Point substitutions in a minibinder against 7,8-dihydroneopterin aldolase

The target is 7,8-dihydroneopterin aldolase from Opitutae, an enzyme of folate biosynthesis.

Target sequence: MKKTRIKLKDLAFFARHGLTEEEAKLGQRFKIDVIVELNDQAAYETDDADNTVNYVEIYALVQSIFETKRFNLIEACANAIASSLLEDFPAIESATVTVKKPSVPVNCICDYFAAEVTICR

Starting design, a helical minibinder of 76 residues: MKEEELKSLLEKLKEILEEYKEKGYVSQELMDSIAAEFGEELANYIKQYENDPENYEEFLEEFVENAEEAIKEAQQ

Here is the predicted structure of the unmutated complex.
């Protein structure tokens, strides 16, 4: 069976999310991965723009949440984005959102720390 | 953090940004002054972004902008 996924990788935002005063006052760069799985009536079967999800609209939703909300926990941020994707885009069957923050606040050698949330319809 | 403290932090962040633009690094003297006035945790937060030197100037610019925004919030 065919499954159609739309992926947005490493969407970059500088934002003041986090628990510490430093994070809340100075901010940090987050990177966000979004993977959405489309329902069976995806545009690829009909070549119809009305039956698909616009990548630009997904980006705009993610940006809007980052500009209008403030989160202490990155998993709460991931949950808010995934929930909003399902609310705003009926064609989305599931949304997986990974919020990555730099490892720099922690003295360890890695690329990033992340929280990932998957919400299915 | 109170408005006066945020304004002092903003001035220091601008000094750090200017020094970095001129020299390509931030002196220990400036970092020590941040630590003395605002604490080691804040100084370390700013300093640790040097580990990504290709983007450090941009991070310092973002810190200045966020401090300006925090000052506006404190004035409301």
């Amino acid at each position: 069976m065919k499954k159609t996924r739309i992926k947005l990788k490493d969407l970059a935002f500088f934002a003041r999310h986090g628990l510490t005063e430093e994070e809340a006052k100075l901010g940090q760069r987050f990177k966000i991965d979004v993977i959405v799985e489309l329902n069976d009536q995806a545009a690829y079967e009909t070549d119809d723009a009305d039956n698909t999800v616009n990548y630009v609209e997904i980006y705009a939703l993610v940006q809007s949440i980052f500009e209008t909300k403030r989160f202490n926990l990155i998993e709460a941020c991931a949950n808010a984005i995934a929930s909003s994707l399902l609310e705003d885009f009926p064609a989305i069957e599931s949304a997986t959102v990974t919020v990555k923050k730099p490892s720099v606040p922690v003295n360890c050698i890695c690329d990033y720390f992340a929280a990932e949330v998957t919400i299915c319809r | 953090m109170k408005e006066e403290e945020l304004k002092s932090l903003l001035e220091k962040l601008k000094e750090i940004l200017e020094e970095y633009k001129e020299k390509g690094y931030v002196s220990q003297e400036l970092m020590d002054s941040i630590a003395a006035e605002f604490g080691e945790e804040l100084a370390n937060y700013i300093k640790q972004y040097e580990n990504d030197p290709e983007n450090y100037e941009e991070f310092l610019e973002e810190f200045v902008e966020n401090a300006e925004e925090a000052i506006k919030e404190a004035q409301q």

The site on the target comprises a helical stretch (E21, E22, E23, K25, L26), the strand residues F14, Q28 and R29, and the loop residues R16, G27 and P105. All structures and binding outcomes here come from computation, not measurement. Each mutant is built on the best design so far, called the reference, and compared with it. The first reference is the starting design, which cannot be placed on the target with confidence.

Mutant 1. E41H, in binder helix 3, is predicted to boost binding greatly. The binder now takes up a defined position, with H41 just grazing target E22. Removing a negative charge beside the target's run of glutamates may relieve repulsion, since so light a contact hardly explains the gain by itself. This mutant becomes the reference.

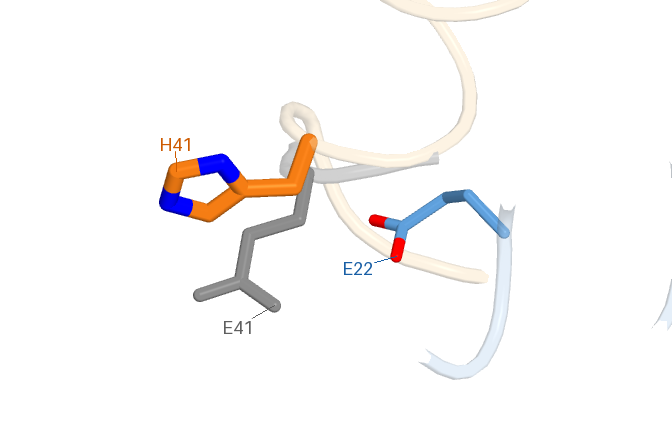
E41H beside target E22, with the old side chain in gray, the new one in orange and target residues in blue. Each close-up shows one of several predicted models, with close polar atoms joined by dashes; a bond that most other predictions lack is treated as absent in the text.

Mutant 2. L9R, in helix 1, has a strongly negative predicted effect. L9 makes only glancing contact with target L26, yet with arginine there the binder has no reliable placement. A long, charged side chain probably suits neither the nonpolar L26 nor the packing of the binder's own helices. L9 stays.

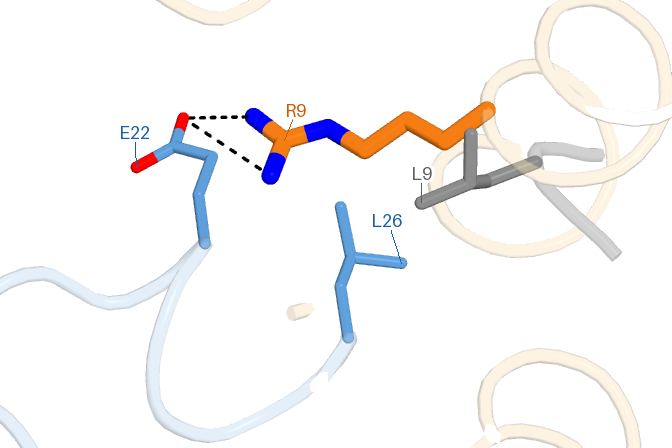
L9R, shown with target E22 and L26.

Mutant 3. With E69V, in helix 4, predicted binding is essentially unchanged. E69 lies against target R16 and forms a salt bridge with it, whereas valine scarcely reaches the arginine. This salt bridge therefore seems dispensable, at least when valine takes its place. The substitution is not carried forward.

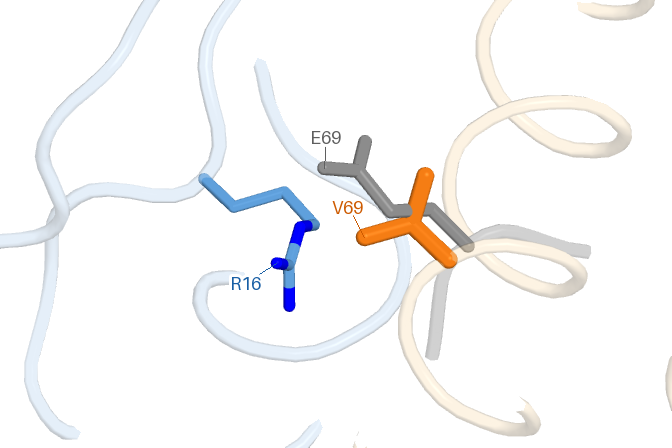
E69V, shown with target R16.

Mutant 4. E69Q, at the same position, is predicted to diminish binding. Glutamine keeps the shape of glutamate without the charge, and it gives up the salt bridge and only brushes target R16. Valine loses the same interactions at no evident cost, so the contacts do not explain why the two differ. The reference keeps E69.

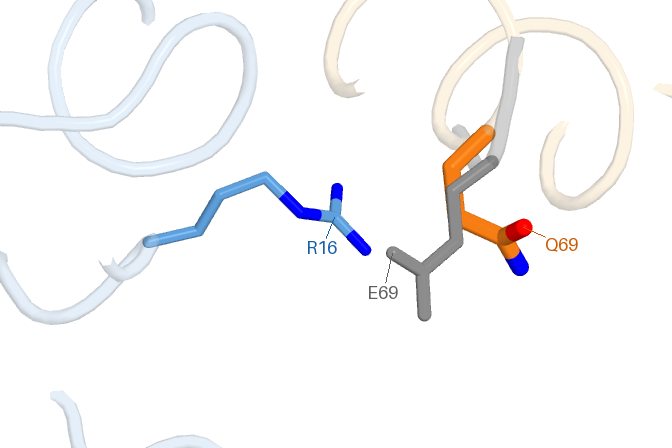
E69Q next to target R16.

Mutant 5. With N66H, in helix 4, the modelled interface deteriorates. N66 rests on target R16 and L26 and hydrogen-bonds to the L26 backbone. Histidine preserves these contacts and also reaches target F14 and A15, but binder L6 no longer packs against target K25, nor binder E69 against R16. The larger ring may nudge the binder out of its best fit. N66 is retained.

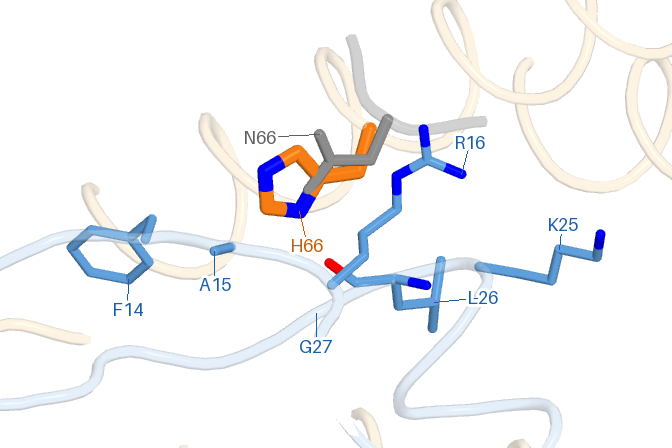
N66H among target F14, A15, R16, K25, L26 and G27.

Mutant 6. For E73A, near the end of helix 4, the predicted effect is negative. E73 forms a salt bridge with target R16, while alanine has no persistent contact with the target. The packing of binder L6 on target K25 and binder E69 on R16 also disappears. The charge pair plausibly helps hold this end of the helix in place, and E73 stays.

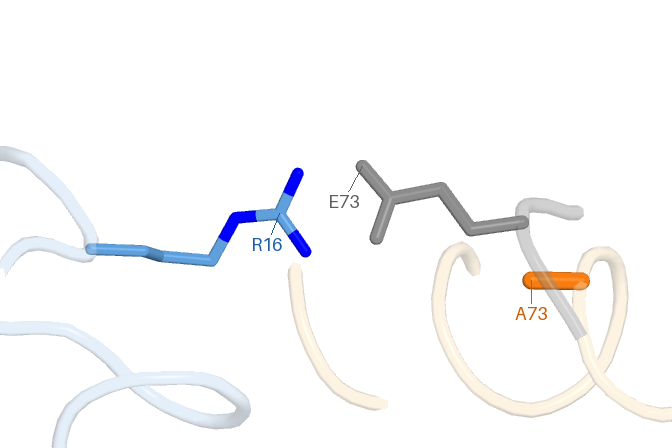
E73A, shown with target R16.

Mutant 7. M1H, in the loop at the binder's N-terminus, reduces predicted binding. The backbone of M1 hydrogen-bonds to target E21, but H1 makes no lasting contact, and new packing of binder L13 on target L26 does not compensate. Histidine has the same backbone groups, so the methionine side chain may help to position the terminus. M1 is kept.

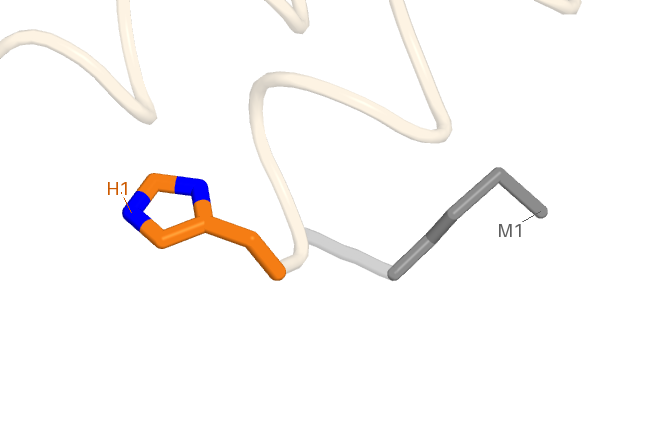
M1H, with the old binder superimposed on the new pose and no target residue near enough to draw.

Mutant 8. F63K, in helix 4, is predicted to diminish binding sharply. F63 sits against target F14 and L26, and the lysine mutant cannot be docked with confidence. These target residues form a hydrophobic patch, where burying a charge without a partner is likely to be costly. The reference stands.

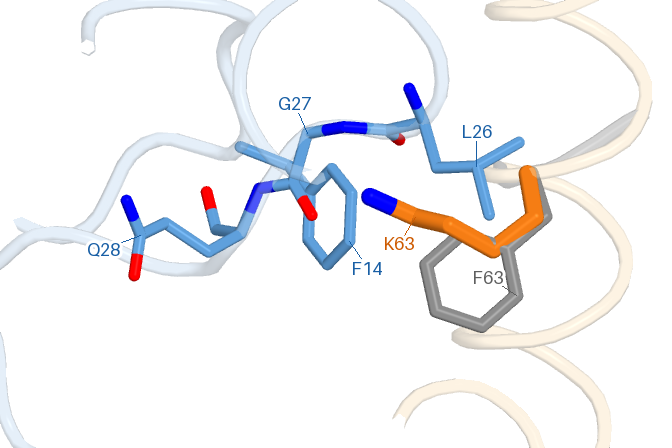
F63K, overlaid on the earlier design's pose, with target F14, L26, G27 and Q28.

Mutant 9. E58W, in helix 4, leaves predicted binding about the same. E58 has only marginal contact with target R29, while tryptophan lies against both R29 and F14. Farther along the helix, binder E69 loses its packing on target R16. The gains and losses may cancel, and the substitution is not adopted.

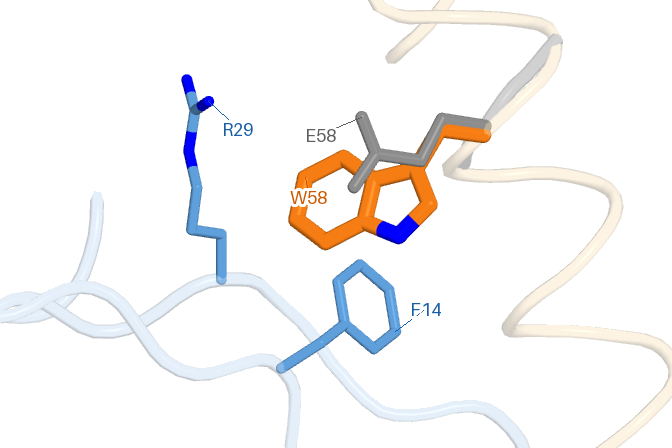
E58W beside target F14 and R29.

Mutant 10. With F59D, in helix 4, the modelled interface improves. F59 packs against target F14 and R29. Aspartate keeps the F14 contact and forms a salt bridge with R29, which suggests that matching the arginine's charge is worth more here than covering it with a ring. Elsewhere, binder Y49 gains contact with target S103, and binder E69 stops packing against target R16. The new reference is E41H+F59D.

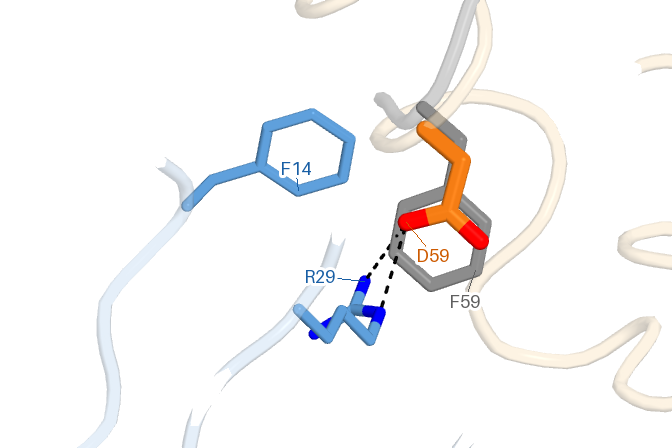
F59D beside target F14 and R29.

Mutant 11. For I46E, in helix 3, predicted binding is greatly reduced. I46 makes hydrophobic contact with target L26, and with glutamate no dependable bound arrangement emerges. As with L9R and F63K, a charge replaces a nonpolar neighbour of L26, so this surface appears to disfavor either sign. I46 remains.

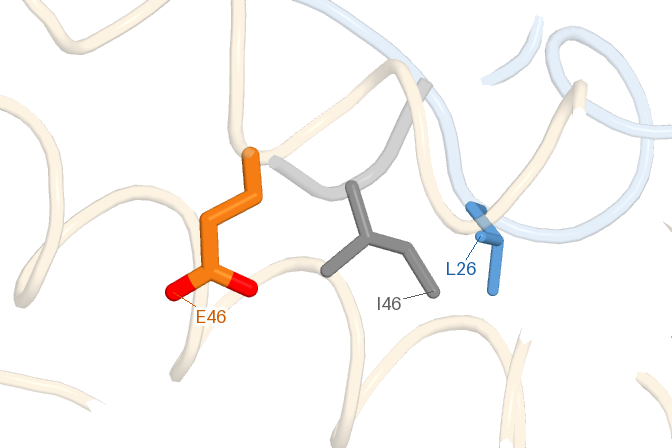
I46E, overlaid on the earlier design's pose, with target L26.

Mutant 12. F63V, in helix 4, has a positive predicted effect. Valine contacts target F14 and L26, as phenylalanine does. Binder L9 now packs against L26, while binder Y49 meets F14 and hydrogen-bonds to the backbone of target G27. Binder L6, I46 and Q48 lose their packing on target K25, L26 and P105, respectively. Taken with F63K, this suggests that the position needs a nonpolar side chain, and that a compact one lets the binder settle more favorably. The reference becomes E41H+F59D+F63V.

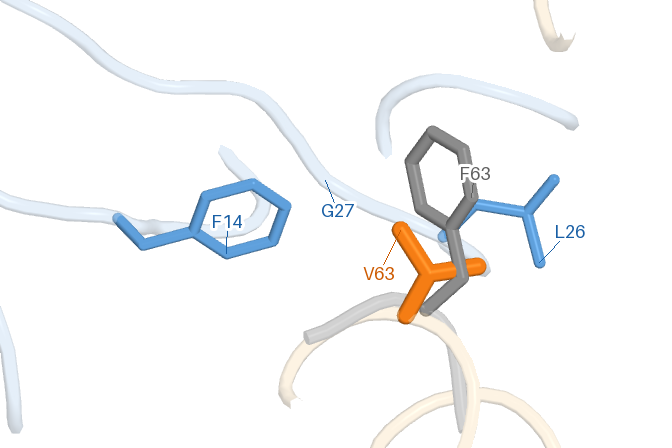
F63V, shown with target F14, L26 and G27.

Mutant 13. With E57K, in helix 4, the modelled interface deteriorates markedly. Neither side chain has a stable contact with the target, so there is no direct explanation. Binder Y45 gains packing on target Q28, but binder M1 and A70 stop packing against target E21 and K25, and the salt bridge from binder E73 to target R16 breaks. The charge reversal may act indirectly, by shifting how the binder sits. E57 is retained.

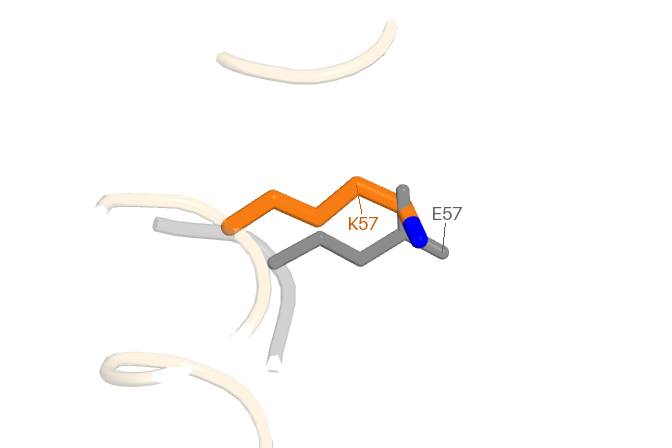
E57K, with no target residue close enough to be drawn.

Mutant 14. N55F, early in helix 4, is predicted to diminish binding substantially. N55 lies against target R29, and phenylalanine keeps that contact while extending to target A12. Binder L42 and Q48 gain packing on target E22 and Q28, and binder D52 forms a salt bridge with target K31. However, binder L9, H41 and Y49 lose their packing on target L26, E22 and F14, respectively. The bulky ring seems to trade central contacts for less useful ones, and it is not kept.

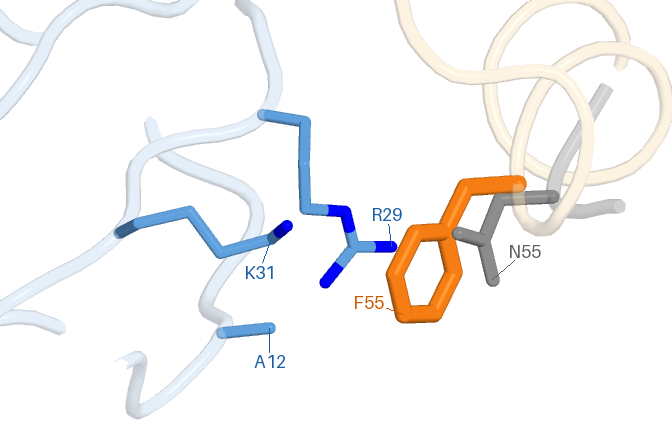
N55F among target A12, R29 and K31.

Mutant 15. For N44D, in helix 3, the predicted effect is roughly neutral. Neither asparagine nor aspartate engages the target consistently, which fits a position outside the interface that can tolerate the added charge. The reference is unchanged.

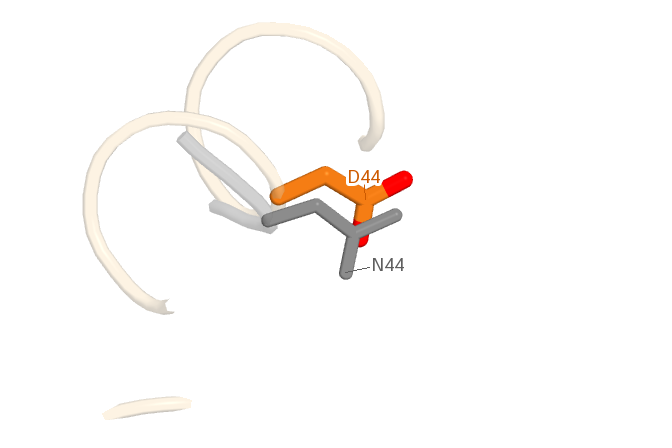
N44D, with no target residue within drawing distance.

Mutant 16. With N55D, in helix 4, predicted binding is sharply reduced. Aspartate keeps the packing against target R29 and adds a salt bridge to it, but binder E58 loses its own bridge to that arginine. Binder Y45 shifts its packing from target E22 to G27, binder Y49 leaves target F14, and binder H41 and Q48 pick up target P105 and P102. With E58 and D59 already nearby, another carboxylate may compete for R29 and displace the binder. Both substitutions at position 55 cost Y49 its contact with F14, a possible common cause. N55 stays.

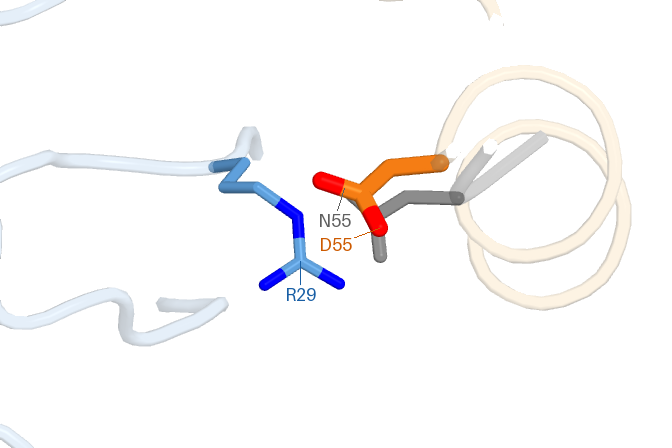
N55D next to target R29.

The best design overall is mutant 12, E41H+F59D+F63V. Its interface is modelled with confidence, and its predicted binding is greatly improved over the start.

Final sequence: MKEEELKSLLEKLKEILEEYKEKGYVSQELMDSIAAEFGEHLANYIKQYENDPENYEEDLEEVVENAEEAIKEAQQ

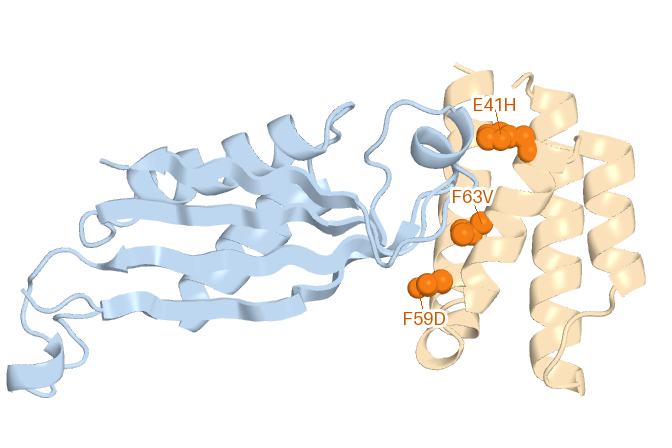
The whole final complex, with the target in pale blue, the binder in pale orange and the side chains that differ from the start as orange spheres.

The predictions favor a binder that covers target F14 and L26 with nonpolar surface. Binder V63 contacts both and does better than phenylalanine. L9 and Y45 lie against L26, while Y49, D59 and E62 lie against F14. Hydrogen bonds to the target backbone accompany this packing, from binder Y45 and Y49 to G27 and from binder N66 to L26.

Around that patch, the predictions favor complementary polar groups. Binder E58 and D59 pair with target R29, although tryptophan is tolerated at 58 in an earlier reference, and binder E73 pairs with target R16. At the target's acidic helix, histidine is preferred to glutamate at binder position 41 and hydrogen-bonds to E22 in the final model, while binder M1 and A70 contact target E21 and K25.

The substitutions to avoid, on these predictions, are charged residues at binder positions 9, 46 and 63, charge reversal at 57, alanine at 73, glutamine at 69, and the replacements tried for M1, N55 and N66. Extra contacts at one position do not ensure better predicted binding, because they can come at the expense of contacts elsewhere.